# Shaping a minibinder for a glutathione S-transferase

The target is a glutathione S-transferase from Alphaproteobacteria. Its binding site is built from helices and neighboring loops, with nonpolar patches set among charged and polar side chains. All structures and binding effects here are computed predictions, so experiments might show something different.

Target sequence: MLKIYGHFMSMPTNKVRLCVSYLELPHEYIHVDLQAGEQLKPEYLETNPAGRVPAIDDSGFKLSQSDAINKYLCALSGPSSFYPPEPQEQAVVNQWADMGSHHVMQAMARVFFNKIVCKLLGQEPDAASITTGENMLARDLPLINSQLQENIHLAGDHITLADINLQAALEPADMCGIDLSEYAAIAKWRAELMRQEFYQRVHAHFASEMNET

The starting binder has 64 residues and three helices: MSEAEEEFIENPLFGRKVTEENVSDMLEEYKRLQPDYEKDPFLRNFVKWLYKERRELRRERRRR

The two are predicted to dock like this:
């Protein structure tokens, strides 16, 4: 049984949840109450000694790091266009997936933490970090928009891990007041992904778990 | 990137309690400024989480 541990506010968790949903892999999703410190309890530390989300437990095989997890999940599913085995095709997927994970997500995290989380906690935001995050997005999003003007999906003709990583990184954009509508190809691409059943399953399931009614 | 920002990525709201006042202020902001928030599943779930947190904080206050 594949178990996936995460939190709905964790962009890295949402990379894993979108990936496993697209691959239609049987799994159990386990919410970790990070405010209550569940990630520091002995039970969770057995799964991930770093005490962070996401992590998986696949019948005793334990793994953390969302990008490593998703490559493992693709290997379980077998070869496909989602993570193609041909070296050059895979390299292009990795290039754009790394852009999502290491540039866009880092930029979004600066803005998300300082604009939203600091406000919730009554803490002083770091205005310089917000500016840095916004400047990073201003450099990266035009390049991504140009790629999506020429390609239906980020790495070409099919949905891949690259699309998953970028979508997860951009999910907080509206919440953070980042206007993606100025990037018409990104907006169109994002709307198309959000209409798909695999995307809806992740967010509908998470919302159900968080609601008592 | 600061240590707090890096920790946030993998541990959102780690070990921190939100306050009823700050949750209420944020709920009013999103309801006023983004009336279509239900169309964005991530934002929708965040708003639902804010309502749940406020309900729990109010329940704790009444028990005191």
């Amino acid at each position: 049984m594949l178990k996936i541990y995460g939190h709905f506010m964790s962009m890295p968790t949402n990379k894993v949840r979108l990936c496993v949903s697209y691959l239609e892999l049987p799994h159990e999703y386990i919410h970790v109450d990070l405010q209550a410190g569940e990630q520091l309890k002995p039970e969770y530390l057995e799964t991930n000694p770093a005490g962070r989300v996401p992590a998986i437990d696949d019948s005793g095989f334990k793994l953390s790091q969302s990008d490593a997890i998703n490559k493992y999940l693709c290997a379980l599913s077998g070869p496909s266009s989602f993570y193609p085995p041909e070296p050059q095709e895979q390299a292009v997927v990795n290039q754009w997936a790394d852009m999502g994970s290491h540039h866009v997500m880092q930029a979004m995290a600066r803005v998300f933490f300082n604009k939203i989380v600091c406000k919730l906690l009554g803490q002083e935001p770091d205005a310089a970090s917000i500016t840095t995050g916004e400047n990073m997005l201003a450099r990266d999003l035009p390049l991504i928009n140009s790629q999506l003007q020429e390609n239906i999906h980020l790495a070409g003709d099919h949905i891949t891990l690259a699309d998953i990583n970028l979508q997860a990184a951009l999910e907080p954009a509206d919440m953070c007041g980042i206007d993606l509508s100025e990037y018409a190809a990104i907006a169109k691409w994002r709307a198309e992904l959000m209409r798909q059943e695999f995307y809806q399953r992740v967010h509908a399931h998470f919302a159900s778990e968080m609601n008592e009614t | 990137m600061s240590e707090a920002e890096e920790e946030f990525i993998e541990n959102p709201l780690f070990g921190r309690k939100v306050t009823e006042e700050n949750v209420s202020d944020m709920l009013e902001e999103y309801k006023r400024l983004q009336p279509d928030y239900e169309k964005d599943p991530f934002l929708r779930n965040f708003v639902k989480w804010l309502y749940k947190e406020r309900r729990e904080l109010r329940r704790e206050r009444r028990r005191r």

Each mutant is compared with the working design, the best so far. Swaps are always in the binder, and the target's residues are marked as such.

## Helices 2 and 3 and the loops

Is N11W/F42L/E53T predicted to bind better than the starting design, worse, or the same? Worse. L42 touches the same partners as F42, target M9, E171, P172, M175 and H203, though a smaller side chain may fill that pocket less well. W11 settles against target L34, T53 drops a faint contact with target Q35, and backbone hydrogen bonds to target V53 and Q35 disappear. No single swap can be blamed.

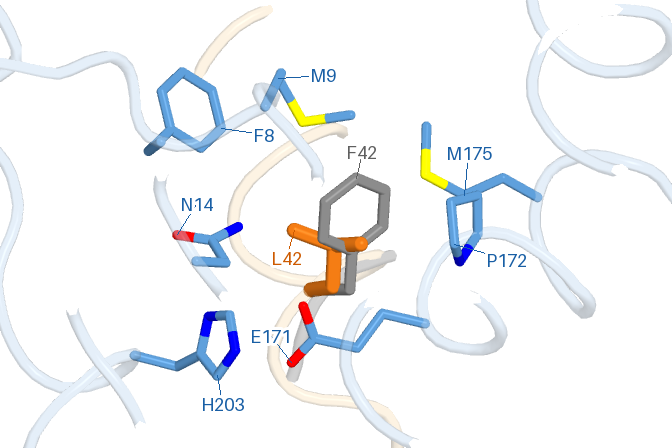
F42L, with the old side chain gray, the new one orange, and target residues including M9, M175 and H203 blue. The close-ups each come from a single predicted structure, whose polar contacts are dashed; the discussion ignores those that don't recur across predictions.

Is it correct to expect N11Q/M26K/L43F to outperform the starting design? Correct; predicted binding improves, and this becomes the working design. Q11 rests against target R52, which the shorter asparagine only grazes, and F43 reaches target D174 as well as M175. K26 keeps target L120 but gives up I116 and K119. The added reach at 11 and 43 may outweigh that loss.

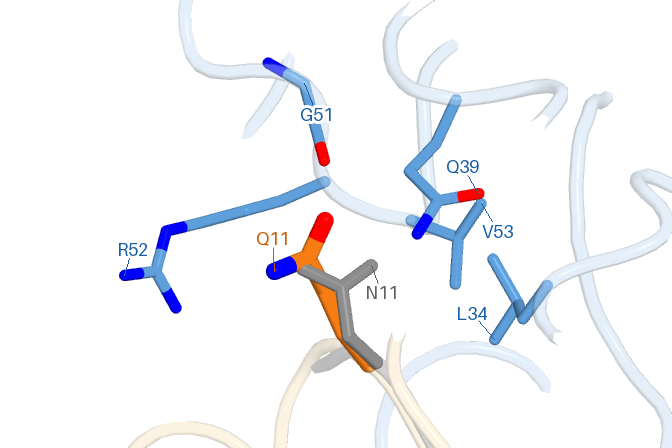
N11Q beside target L34, Q39 and R52.

Does Q11V/P12I/G15M cost us anything? Yes, a great deal of predicted binding is lost. In the working design, Q11 meets target R52, P12 nestles against target M9, S10 and L34, and G15 forms a backbone hydrogen bond with target L34. The mutant cannot be placed reliably, so its contacts are unknown. Rigid proline and flexible glycine may allow a loop shape that their replacements disfavor.

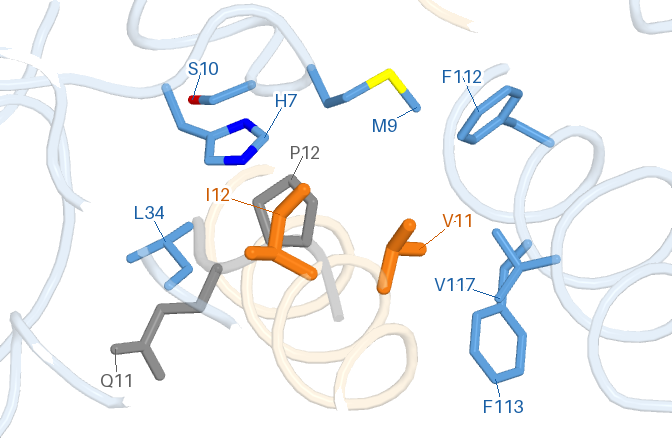
P12I and Q11V, with target M9, S10 and L34.

Is F14A/Q34H/F42Y harmful or helpful? Helpful, by prediction, and all three swaps are carried forward. Y42 keeps an aromatic ring against target E171, P172, M175 and H203 and adds a hydrogen bond to the backbone of target M9. A14 and H34 only brush the target, so the tyrosine hydroxyl is a plausible explanation, though it is not tested alone.

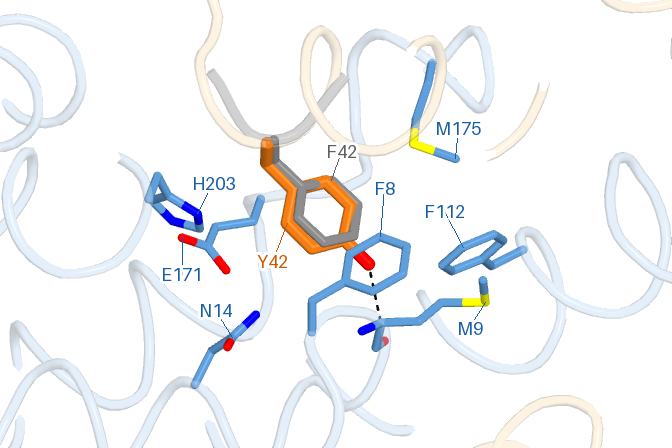
F42Y among target M9, E171, M175 and H203.

True or false: relative to the working design, K26A/F46L would favor binding? False; it is predicted to disfavor it. L46 still touches target F8, M9 and M175 but falls short of F112 and I116, while A26 leaves only a light touch on target L120. Helix 2 also loses hydrogen bonds to the target backbone. A new salt bridge from binder E29 to target K119 apparently cannot make up for the thinner packing.

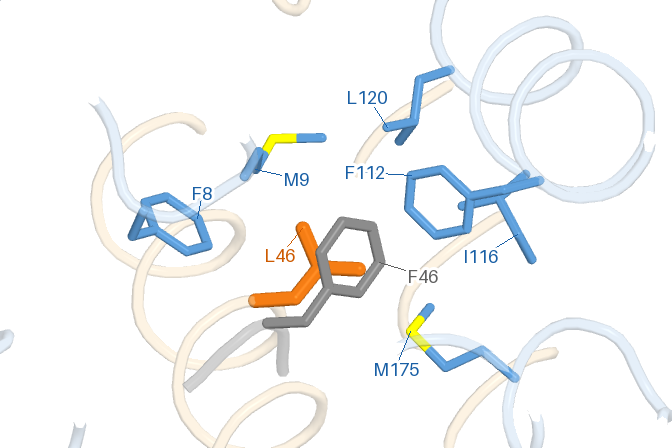
F46L with target F8, M9, F112 and I116.

## Helix 1 and the loop that follows it

Should we expect E5W/Q11I/V18A to bind better, worse, or the same? Far worse. E5 forms a salt bridge with target R110 and hydrogen bonds with target N114 and S129. Tryptophan lies against target Q106, R110 and F113 but replaces none of those bonds. I11 likewise forfeits the hydrogen bond to target Q39, while A18 still reaches target L120. Trading matched polar groups for nonpolar surface may be the problem.

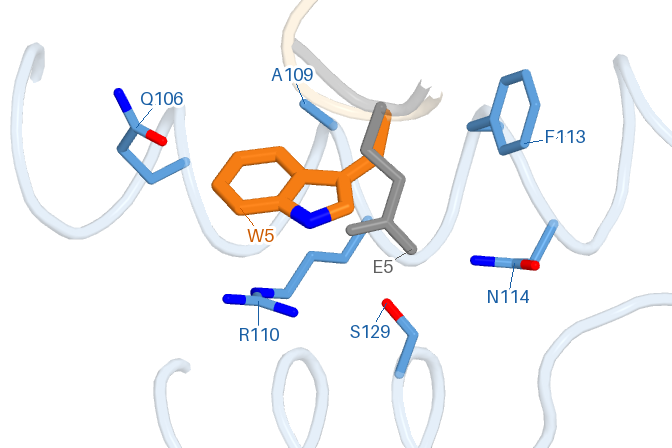
E5W near target R110, F113, N114 and S129.

Would it be fair to say that F8A/Y42F/N45D outperforms the working design? No; it is predicted to underperform. Binder F8 spans target M9, F112, F113 and V117, of which alanine keeps only F113. F42 lacks the hydroxyl that bonds to the backbone of target M9, while D45 still finds a hydrogen bond with target H203. Either the missing ring or the missing hydroxyl could contribute.

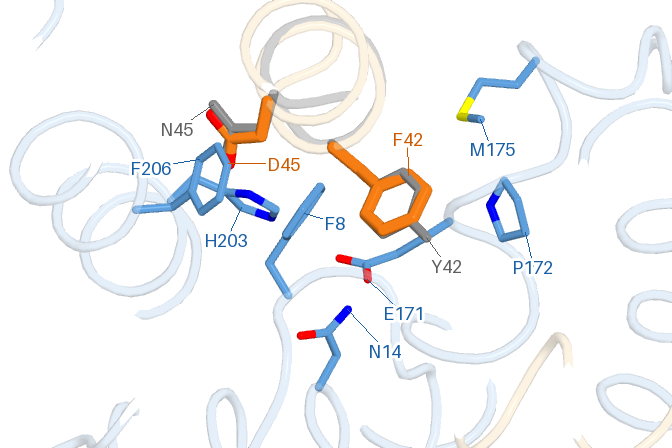
Y42F and N45D beside target M175, H203 and F206.

Does E10A/R16K cost us any binding? No, it gains predicted binding, and both swaps join the working design. A10 gives up a salt bridge with target R52 but stays against it and keeps the backbone hydrogen bond to target V53, which needs no long side chain. Binder E7 takes over the salt bridge, and binder W49 gains target L120. K16 holds the same contacts as arginine, with target Q35 and L121. The contacts offer no clear reason for the gain.

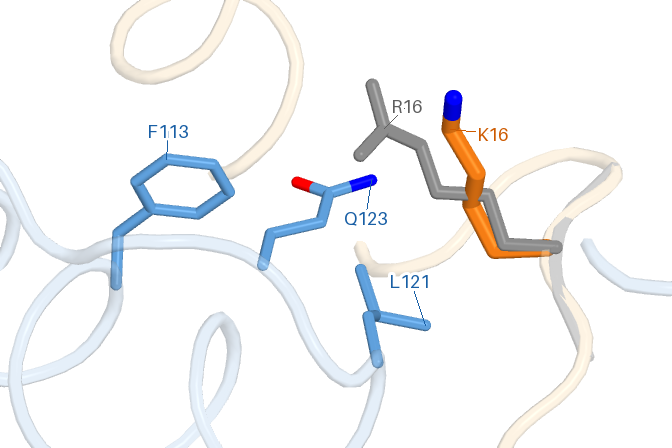
R16K near target F113, L121 and Q123.

Is E5K/F43W/R55S harmful or helpful? Very harmful, the prediction suggests. K5 pairs with target D126, relieving a close approach of like charges, but abandons target R110, F113, N114 and S129. S55 loses arginine's hydrogen bonds to target T213, while W43 keeps target D174 and M175. The new salt bridge seems a poor exchange for the network around the glutamate.

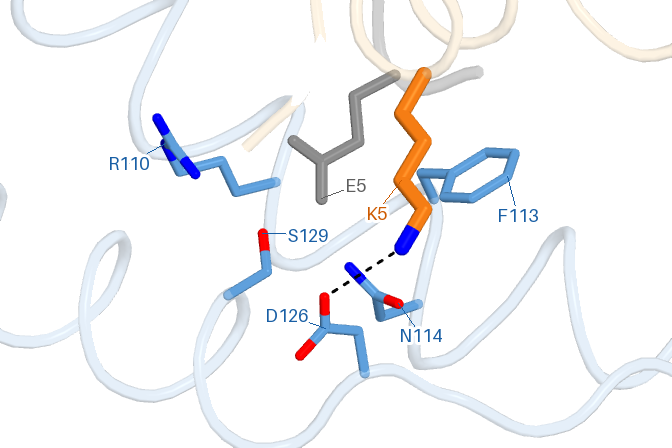
E5K among target R110, N114, D126 and S129.

True or false: I9P/Y30L would favor binding? False; it is expected to disfavor it strongly. I9 sits against target P12 and A109, whereas P9 has no lasting contact. Proline also lacks a backbone amide hydrogen and may distort helix 1. On helix 2, L30 still touches target M175 but cannot make tyrosine's hydrogen bond to its backbone.

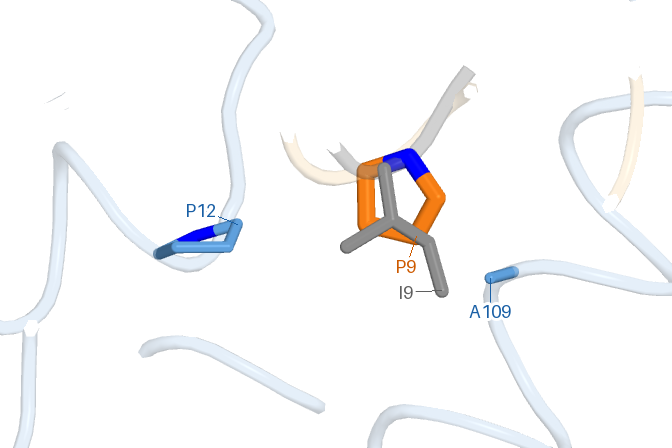
I9P with target P12 and A109.

## The central contacts and the rim

Is modelled binding better, worse, or the same with F8A/Y42F/F43L? Worse. A8 stays near target F112, F113 and V117 but loses M9, F42 loses the hydrogen bond to target M9, and L43 only skims target M175. Helix 1 seems to shift as well, since binder I9 leaves target P12 for M11 and M108, and binder A10 lets go of target R52 and V53.

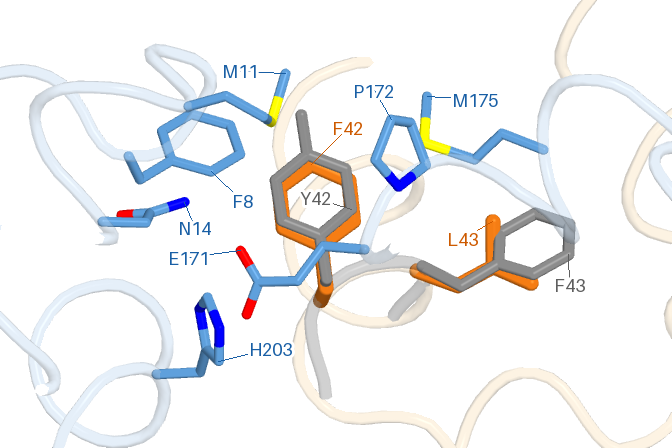
Y42F and F43L near target E171, P172, M175 and H203.

Can we say that M1V/P12G outperforms the working design? No; its predicted binding falls far short. V1 preserves methionine's contacts with target Q106 and R110, but G12 loses proline's hold on target M9, S10 and L34. The nearby backbone bond from binder A10 to target V53 also goes. A looser, emptier loop is the likelier cause, although the swaps are not separated.

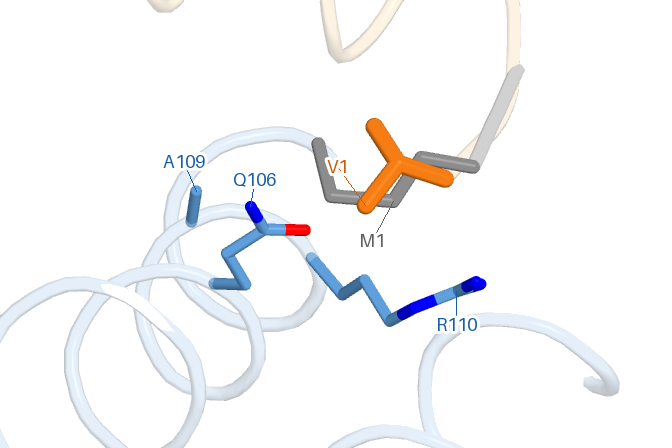
M1V beside target Q106, A109 and R110.

Is there a price for M1W/K16L/P41N? Yes, a large loss of predicted binding. W1 adds target A109 to its neighbors, while L16 keeps target L121 but loses the backbone hydrogen bond to target Q35. N41 trades contact with target Y199 for a hydrogen bond to Q200. Proline often suits the start of a helix, so replacing it may also unsettle helix 3.

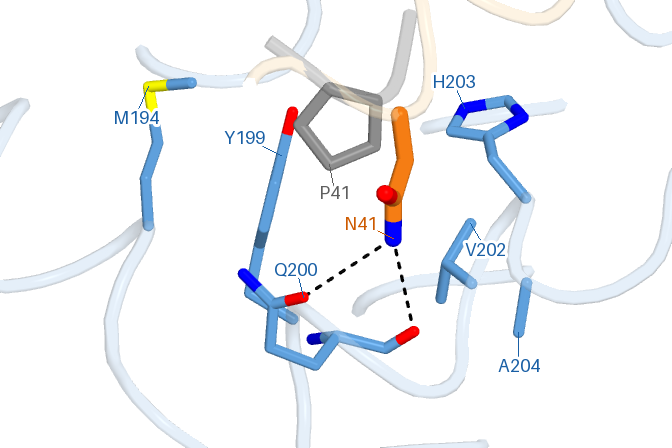
P41N near target Y199, Q200 and H203.

Does F8A/K16R/H34K harm or help? It apparently harms predicted binding. A8 loses target M9 and V117, and binder I9 and A10 again slip from their usual partners. R16 keeps lysine's contacts, and K34 loses only a glancing touch on target D174. The missing ring is a reasonable suspect, but K16R also reverses part of an earlier favorable pair.

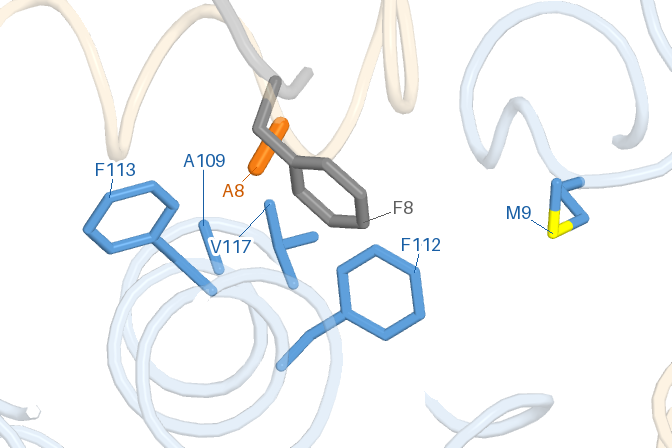
F8A with target M9, F112, F113 and V117.

True or false: A14G/E53D would favor binding? False; computed binding is much weaker. In the working design, A14 lightly touches target L34, Q35 and Q39, and E53 hydrogen bonds to target Q35. Glycine may loosen the loop, and aspartate may be too short for that bond. With no dependable placement for the mutant, both ideas remain guesses.

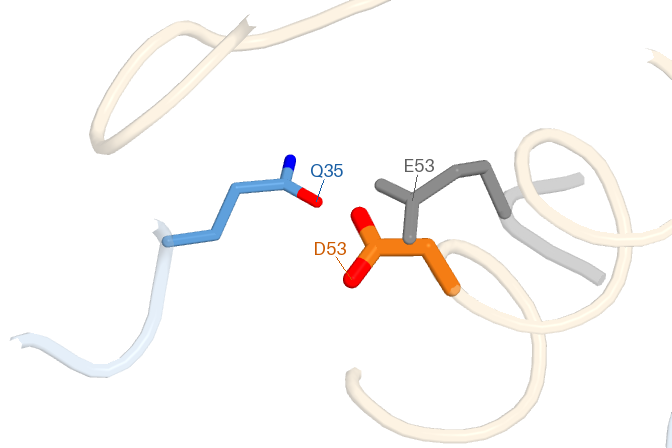
E53D near target Q35, with the mutant laid onto the working design's pose.

Is L13F/L50K/R55S expected to bind better, worse, or the same? Far worse. Before the swaps, L13 fits among target M9, Q35 and L121, L50 meets target L120, and R55 bonds to target T213. The mutant's position is too uncertain to read new contacts from. Crowding at 13, a charge beside nonpolar surface at 50 and lost reach at 55 are all possible causes.

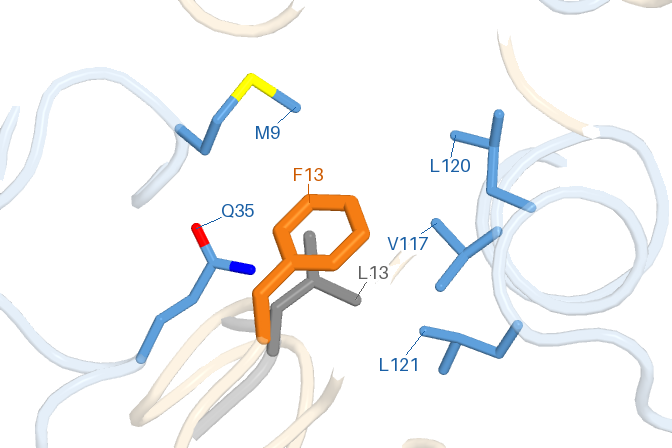
L13F with target M9, Q35, V117 and L121.

Is it correct that F8Y/Q11T/P41Y outperforms the working design? No; the prediction has it underperforming. Y8 keeps target F112, F113 and V117 but loses M9, perhaps because a hydroxyl suits this greasy patch poorly. T11 gains target R52 but loses the hydrogen bond to target Q39, and binder E7 loses its salt bridge to target R52. Y41 adds contact with target Q200, without rescuing the mutant.

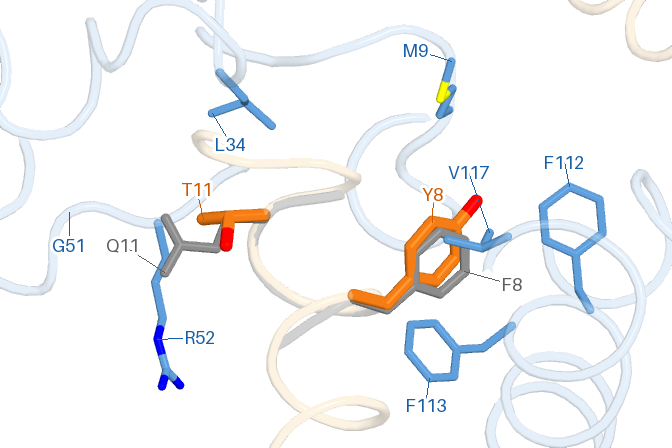
F8Y and Q11T among target M9, L34, R52 and F113.

## What this target wants from a binder

The best design overall carries E10A/N11Q/F14A/R16K/M26K/Q34H/F42Y/L43F. It is predicted to bind far better than the starting design, and its interface is modelled with confidence.

Final sequence: MSEAEEEFIAQPLAGKKVTEENVSDKLEEYKRLHPDYEKDPYFRNFVKWLYKERRELRRERRRR

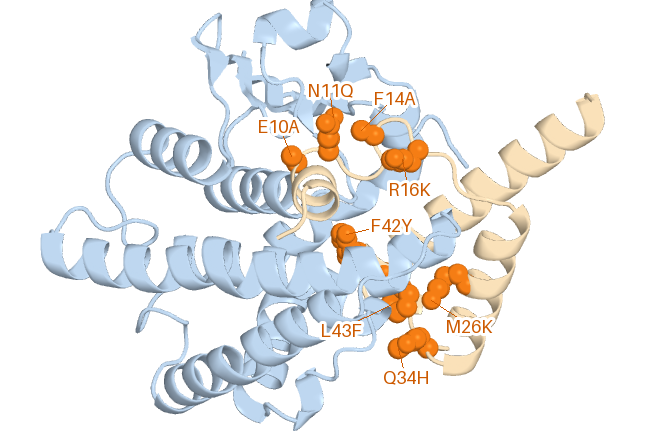
The whole final complex, with the target pale blue, the binder pale orange and the side chains that differ from the start as orange spheres.

Because every mutant combines swaps, preferences at single positions are inferences. On helix 1, the predictions favor glutamate at 5 for target R110, N114 and S129, phenylalanine at 8 for the nonpolar patch around target F112 and F113, and isoleucine at 9 against target P12 and A109. Alanine suffices at 10, where the backbone bonds to target V53. In the following loop, they favor glutamine at 11, proline at 12, leucine at 13 and glycine at 15, fitted around target M9, L34 and Q35.

On helices 2 and 3, the predictions favor aromatic rings around target M175: tyrosines at 30 and 42, whose hydroxyls can reach the target backbone, and phenylalanines at 43 and 46. Proline at 41, leucine at 50 and long polar side chains at 53 and 55 appear worth keeping.

The predictions disfavor combinations that shrink these rings, replace the glutamate at 5, put proline into helix 1, or add or remove glycine in the loop after it. Across these mutants, new contacts seldom make up for lost hydrogen bonds and close nonpolar packing.